Side-chain edits in a minibinder against a CDI immunity protein

Our target was a CDI immunity protein domain-containing protein from Bacillaceae, possibly a single domain of it, with this sequence: MQKIVELFHDIDCTLSPMISFYSALSDQKFLKVLHYFSEETGYGNEYYTCTFSGDLEPWEEGYVENGIEFLDGTGDTDKSVIVDYETFLTYLHKICHVYMEDHAHDKEKVMALLHKIKQNHSNED

Our starting point was a 77-residue minibinder: QPLESFIVRAIAGKGITITVTLLPDGRLELFDANGKLVGVVDQNDYDSPKEVAKAIRAELRKVYPKHNKLRAMPTAQ

Structure prediction before any mutation:
């Protein structure tokens, strides 16, 4: 969704790998990526990846204990950020609304997936 | 069940390049930069994309035991 870059141009530049991930994501793939996120499963392509802590074993190098890793592999060196779940959910909520503005017929599906994603974190008693 | 495509990335600077090829029967063939087959993972043996990705990393560790920073994840194409 290309308009994500314009909408978030004033954000903290350390979040750039996360914003680029969503900006490069085609509208056709958005629902499938939300489904992966609802299963706490990362997604990747040649340029961008998203990794949840459950995507790795605790003994693996680079294990992310708390948070979600977004990696931007487009430059000469990889750039990444690990965002906490609060930041992840805050931006995902905004991005879901951006998607629904152009895809109102998907509103029920998007809201159901978003609620499941929010519930996954809130069940950490 | 729809079959998933996967991607592998090597993190932290080792120049390992792995290409993943999805076969019609659901097997994933793992090739190195020279086109050599270095592993096979059958998606039908696993219950989720997460378990398939884990299997991919396990196969690659047999060939690259000193390279500890691999990512494997579904890709939407």
């Amino acid at each position: 969704m290309q308009k994500i870059v314009e909408l978030f141009h004033d954000i903290d530049c350390t979040l750039s790998p996360m914003i680029s991930f969503y900006s490069a994501l085609s509208d056709q793939k958005f629902l499938k990526v939300l489904h992966y996120f609802s299963e706490e499963t990362g997604y990747g392509n040649e340029y961008y990846t998203c990794t949840f802590s459950g995507d790795l074993e605790p003994w693996e190098e680079g294990y992310v204990e708390n948070g979600i890793e977004f990696l931007d592999g487009t430059g000469d060196t990889d750039k990444s950020v690990i965002v906490d779940y609060e930041t992840f959910l805050t931006y995902l909520h905004k991005i879901c609304h951006v998607y629904m503005e152009d895809h109102a017929h998907d509103k029920e599906k998007v809201m159901a997936l978003l609620h499941k994603i929010k519930q996954n974190h809130s069940n950490e008693d | 069940q729809p079959l998933e495509s996967f991607i592998v990335r090597a993190i932290a600077g080792k120049g390992i390049t792995i290409t993943v090829t999805l076969l019609p029967d659901g097997r994933l063939e793992l090739f190195d930069a020279n086109g050599k087959l270095v592993g096979v993972v059958d998606q039908n043996d696993y219950d989720s994309p997460k378990e398939v990705a884990k299997a991919i990393r396990a196969e690659l560790r047999k060939v690259y035991p000193k390279h500890n920073k691999l990512r494997a994840m579904p890709t939407a194409q």

The site on the target included strand residues from Tyr43 to Thr51, the helical residues Lys29, Lys32 and Tyr36, and an acidic loop carrying Glu57, Trp59, Glu60 and Glu61. All the structures and binding changes here were predicted by a computational model, not observed. In each round, we compared an edited variant with the best design so far, the incumbent.

1. We began with E4Q and P74F together, and predicted binding worsened. The binder's loop residue Glu4 had made a salt bridge to the target's Lys32 and a hydrogen bond to its Tyr36. Binder Pro74, in a strand, had rested against target Tyr36 and Thr41 and bonded backbone to backbone with Gly44. The variant could not be placed reliably, and neither edit could be blamed alone. We kept the starting design.

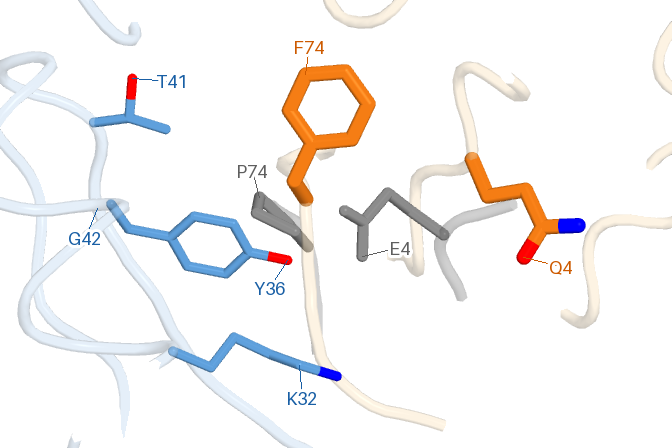
E4Q and P74F near target Lys32, Tyr36 and Thr41, with old side chains in gray, new ones in orange and target residues in blue. Only one of the repeated predictions is pictured each time, with dashes for its possible hydrogen bonds; only those that persist from model to model count as bonds in the text.

2. I11V probably made no difference to modelled binding. In this binder loop, both isoleucine and the shorter valine touched the target's Leu71, so the extra carbon appeared dispensable. The incumbent stayed.

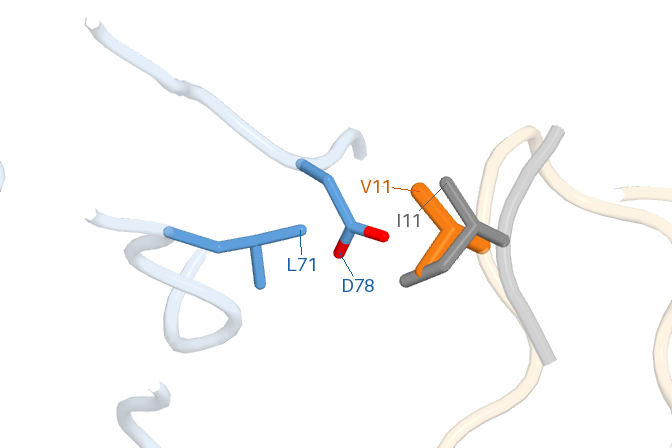
I11V beside target Leu71 and Asp78.

3. R9K against the incumbent was a predicted tie. From the binder's first strand, Arg9 had hydrogen-bonded to the backbone of target Glu46, leaned on Thr49 and formed a salt bridge with Asp78. Lysine kept all but the salt bridge, suggesting that this pairing was not essential. We stayed with arginine.

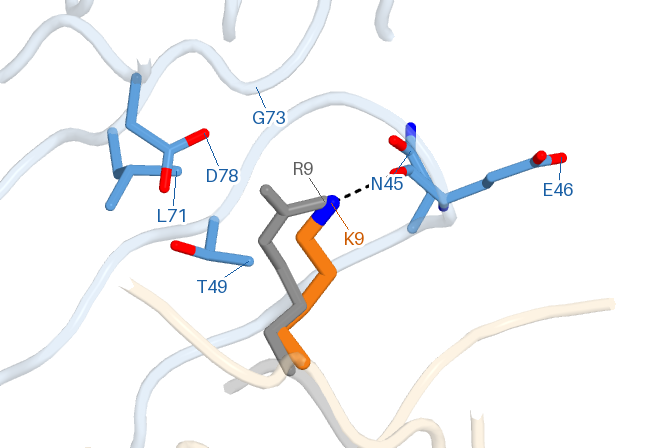
R9K among target Glu46, Thr49 and Asp78.

4. By the model's reckoning, the E4A variant was a stronger binder than the incumbent, and it took over. Alanine gave up the glutamate's bonds to target Lys32 and Tyr36 and merely grazed that tyrosine. Elsewhere, the backbone of binder Ala76 gained a hydrogen bond to target Tyr43. Perhaps the glutamate's interactions had not repaid the cost of stripping water from its charge, or its removal let the binder's tail settle better.

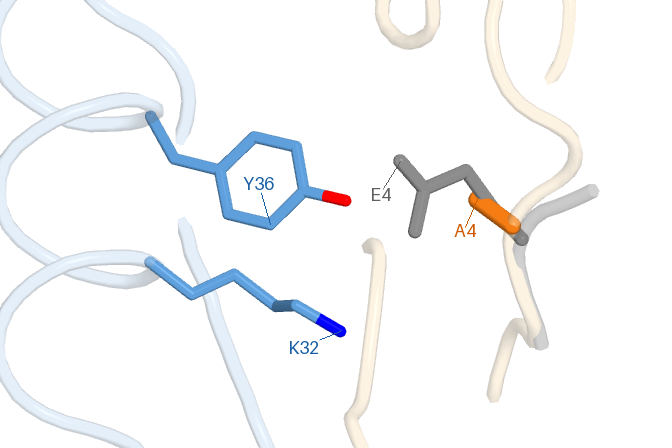
E4A next to target Lys32 and Tyr36.

5. M73R seemed to diminish predicted affinity sharply. The binder's strand residue Met73 had lain across target Tyr43, Gly44 and Thr49, and with arginine no trustworthy arrangement of the complex emerged. Both side chains are long and flexible, so the likely trouble was a charge pressed against a surface better suited to a nonpolar partner. Methionine remained.

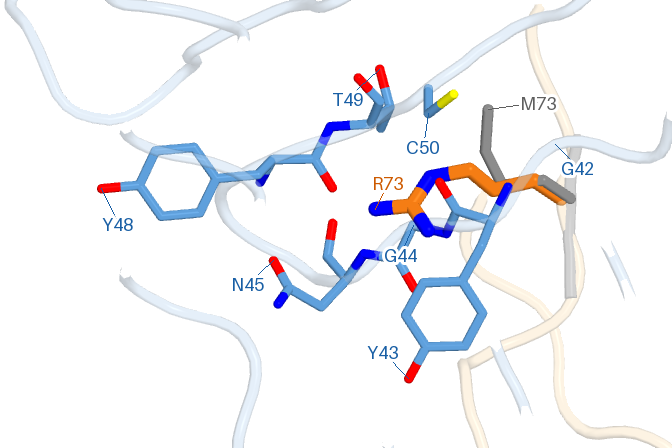
M73R, laid onto the earlier design's pose, by target Tyr43, Gly44 and Thr49.

6. When we introduced A12D and A76D, we saw tighter computed binding, and both were carried forward. Binder loop position 12 only brushed target Asp78, before and after. In the binder's tail, Asp76 stayed against target Lys29 and Tyr43, losing a backbone hydrogen bond to the lysine but adding a side-chain one to the tyrosine. An acid plausibly suited this lysine-bearing corner, although neither edit was tested alone.

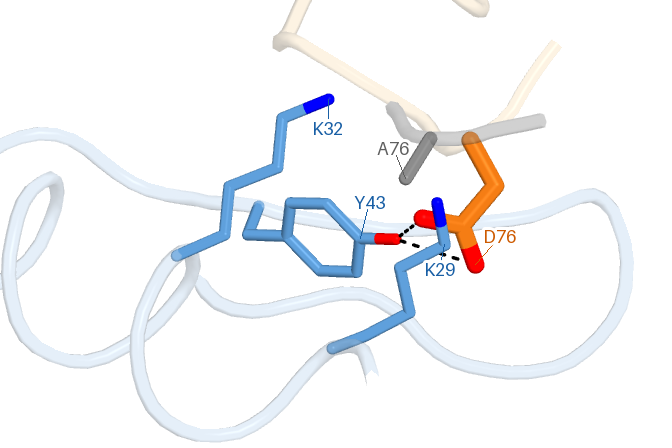
A76D with target Lys29, Lys32 and Tyr43.

7. Next came R71V, for which predicted binding worsened. From its binder strand, Arg71 had stretched over target Thr51 and Leu56, hydrogen-bonded to the Gly62 backbone and paired with Glu69. Valine retained only the Leu56 contact, and the binder's Ile11 and Lys54 also lost packing. A short nonpolar group presumably could replace part of arginine's stem but not its charged tip. The incumbent stood.

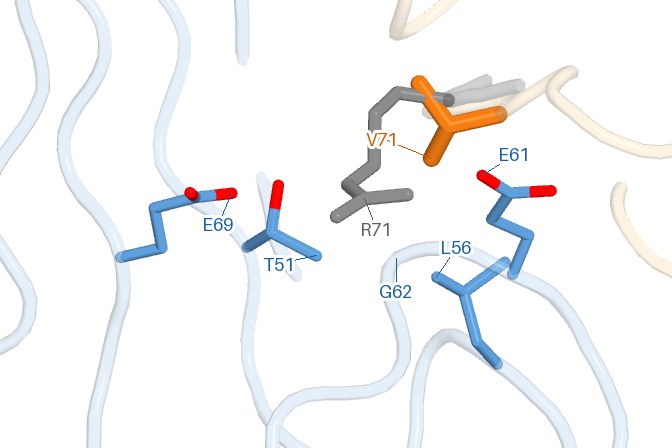
R71V facing target Thr51, Leu56, Gly62 and Glu69.

8. R71A probably impaired binding, and by a large margin in the model. Alanine offered neither the length to cover target Thr51 and Leu56 nor a charge for Glu69. That was a plausible cause, but the variant's placement was too uncertain for us to read its contacts. We set it aside.

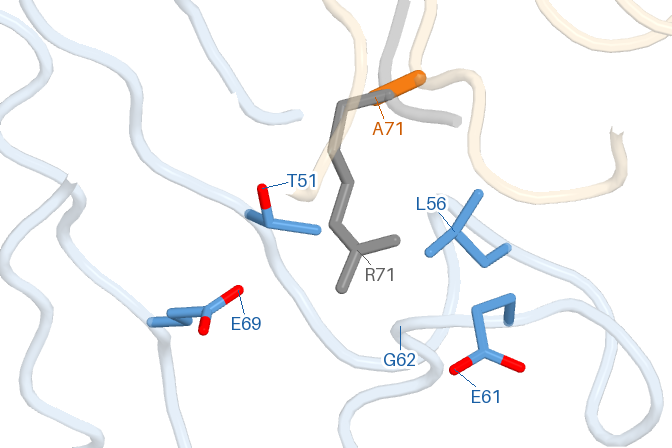
R71A near target Thr51, Leu56 and Glu69.

9. K50R with M73F, set against the incumbent, left the predicted advantage with the incumbent. In the binder's helix, Arg50 kept lysine's hydrogen bond to the target's Glu40 backbone, but a hydrogen bond to Gly54 and a salt bridge to Asp55 gave way to simple packing. Binder Phe73 covered target Gly42, Tyr43 and Thr49, as methionine had, and added Gly44. Meanwhile the binder's Arg9 and Arg71 lost packing. Extra bulk may have shifted the interface, but we could not separate the edits, and neither was kept.

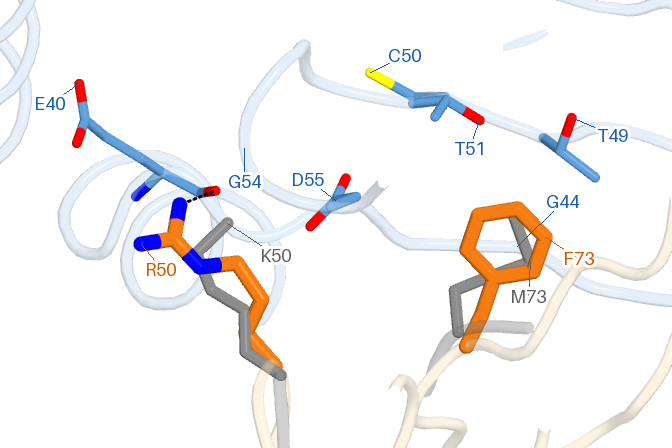
K50R and M73F among target Glu40, Gly44, Thr49 and Asp55.

10. By the model's estimate, the R71S variant was a weaker binder than the incumbent. Serine found no lasting partner on the target, and the binder's Arg9 and Ile11 came away from target Leu71. Like valine and alanine, it probably lacked the reach and charge to engage target Glu69, though the contacts did not explain why alanine fared worst. Arg71 stayed.

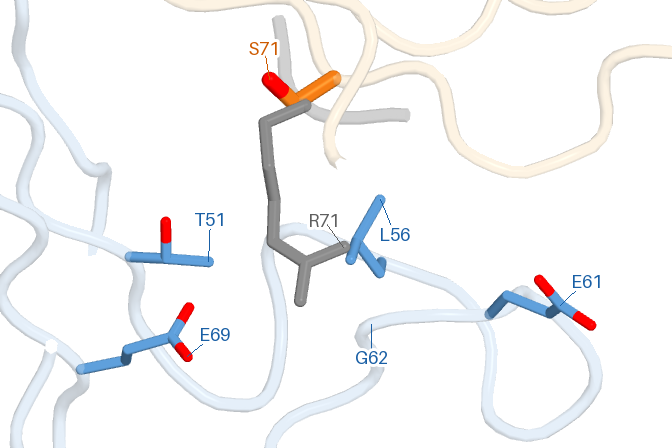
R71S beside target Thr51, Leu56 and Glu69.

11. R61W seemed to leave computed affinity intact. The binder's helical Arg61 had lain against target Trp59 and formed a salt bridge with Glu60, whereas tryptophan simply rested on Glu60. Its broad ring may have made up for the lost interactions. The incumbent was unchanged.

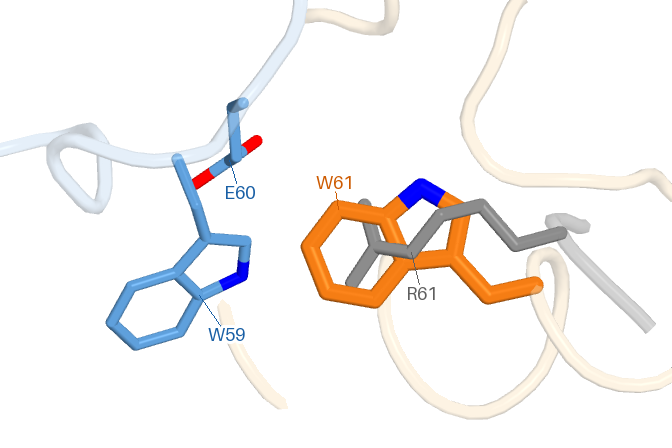
R61W with target Trp59 and Glu60.

12. When we introduced R9M, the model gave us looser binding. Methionine still touched target Thr49, but lost the Glu46 backbone bond, the Asp78 salt bridge and the contact with Leu71. Since lysine had managed without the salt bridge, the important feature was probably a positively charged hydrogen-bond donor in this acidic neighborhood. We retained Arg9.

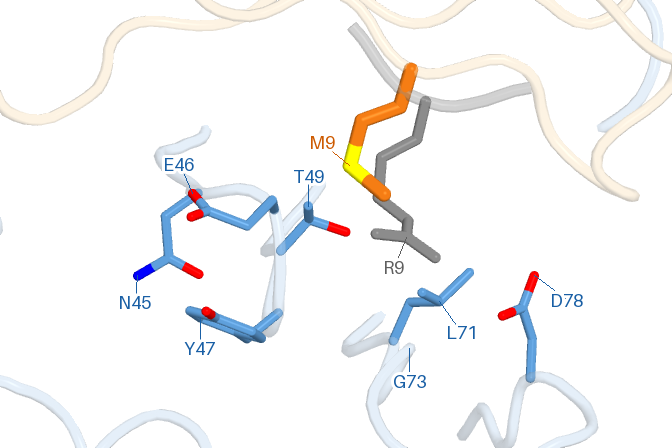
R9M among target Glu46, Thr49, Leu71 and Asp78.

13. We then turned to R61Y, and predicted binding improved. Tyrosine lay against both target Trp59 and Glu60, replacing the salt bridge to the latter with a hydrogen bond. Binder Asn68 also gained a backbone-to-backbone bond with target Glu61. A ring tipped with a hydroxyl apparently combined packing and polar bonding in a way tryptophan had not. This variant became the incumbent.

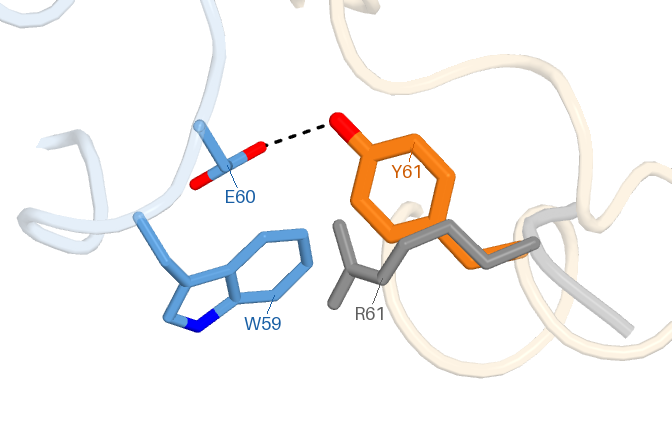
R61Y next to target Trp59 and Glu60.

14. M73W probably impaired binding severely, according to the model. Tryptophan touched target Gly42, Tyr43 and Thr49, as methionine had, and spread onto Gly44, Cys50 and Asp55. Yet binder Pro49 left target Tyr36, binder Arg9 left target Leu71, and binder Lys54 lost its salt bridge to target Glu57. The large ring may have wedged the partners out of register, gaining local contact at the expense of overall fit. We kept Met73.

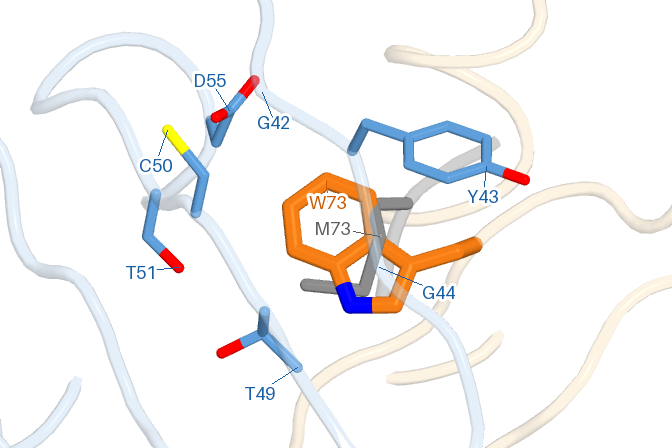
M73W by target Tyr43, Gly44, Thr49, Cys50 and Asp55.

15. R57K versus the incumbent gave the predicted advantage to the variant, which we carried forward. Lysine, in the binder's helix, preserved arginine's hydrogen bond to the target's Asp55 backbone and its salt bridge with Glu60, and also nestled against that glutamate. Binder Arg71 gained a bond to the backbone of target Glu61, while some contacts elsewhere lapsed. The slimmer cation may simply have fitted the acidic loop better.

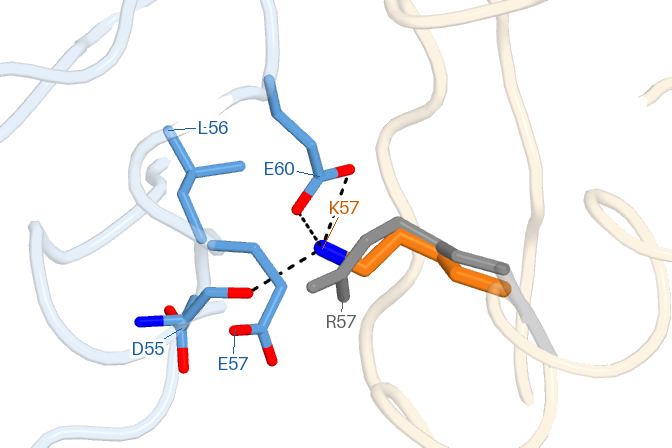
R57K near target Asp55, Leu56, Glu57 and Glu60.

16. As the model reckoned it, the D12N variant was about as good a binder as the incumbent. By now, binder Asp12 was hydrogen-bonded to target Asp78 despite their like charges. Asparagine removed the repulsion and kept the bond made by its own backbone, but lost the one to the backbone of Asp78. These effects may have cancelled, and Asp12 stayed.

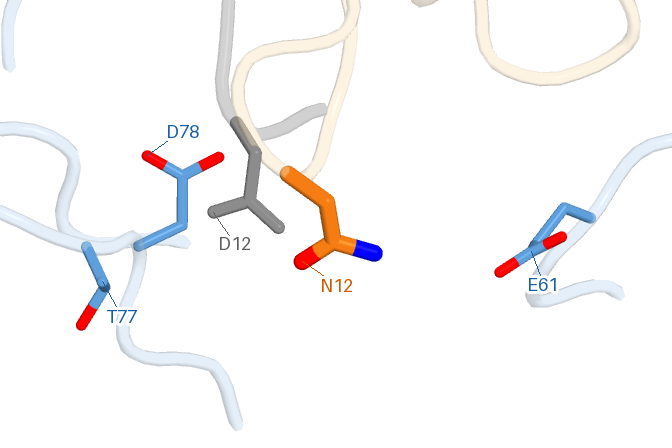
D12N with target Glu61, Thr77 and Asp78.

17. K69E seemed to diminish modelled affinity greatly. The binder's loop residue Lys69 had rested on target Glu61, and after the charge reversal the model could not settle on a dependable complex. Repulsion from the target's glutamate-rich loop was the natural inference. The incumbent held.

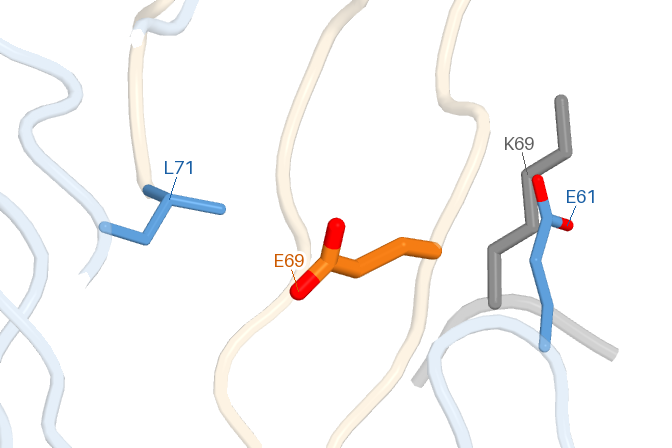
K69E beside target Glu61 and Leu71.

18. When we introduced A4L, predicted binding held steady. Leucine, like alanine, only skimmed the target's Tyr36, so the added nonpolar bulk in this binder loop apparently found little to cover. We kept alanine.

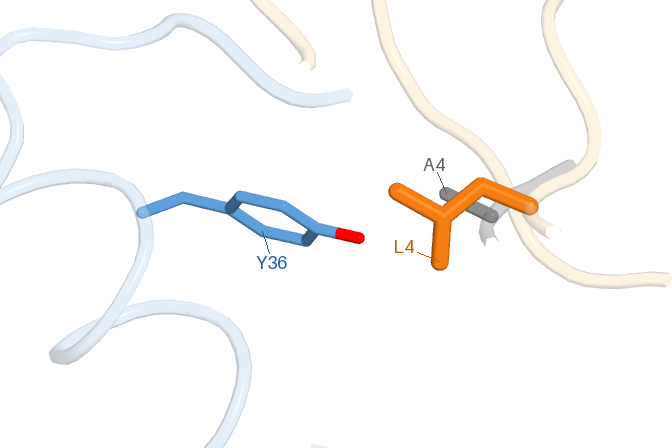
A4L next to target Tyr36.

The best design overall emerged from round 15, carried E4A, A12D, R57K, R61Y and A76D, and was predicted to bind far better than the start, with a confidently modelled interface: QPLASFIVRAIDGKGITITVTLLPDGRLELFDANGKLVGVVDQNDYDSPKEVAKAIKAELYKVYPKHNKLRAMPTDQ

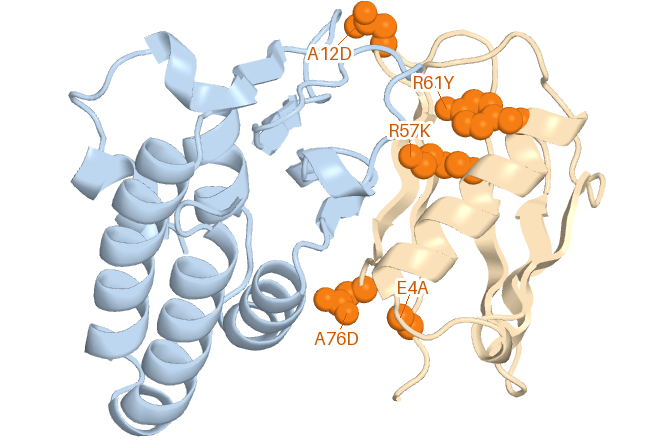
The whole final complex, with the target in pale blue, the binder in pale orange and side chains that differ from the start as orange spheres.

So what did this target want from a binder? Along the target's strands, the predictions favored a flexible, nonpolar methionine at binder position 73, lying over target Tyr43, Gly44 and Thr49, with binder Pro74 and Thr75 bonding to the Gly44 backbone. They also favored long, positive side chains: arginine at binder position 71, reaching across target Thr51 and Leu56 to Glu69, and arginine or lysine at position 9, bonding to the target's Glu46 backbone.

Around the target's acidic loop, the preferred binder residues were lysine at 57 and 69 and tyrosine at 61, with Lys50 paired to target Asp55. At binder position 4, alanine or leucine served better than glutamate. Binder Asp76 ended up in salt bridges with target Lys29 and Lys32, although its predicted benefit was seen only together with Asp12.

The predictions argued against short side chains at binder position 71, arginine or a bulky ring at 73, an acid at 69, and loss of the charged donor at 9. Overall, they favored side chains that fitted without disturbing the main anchors over those that merely touched more of the target.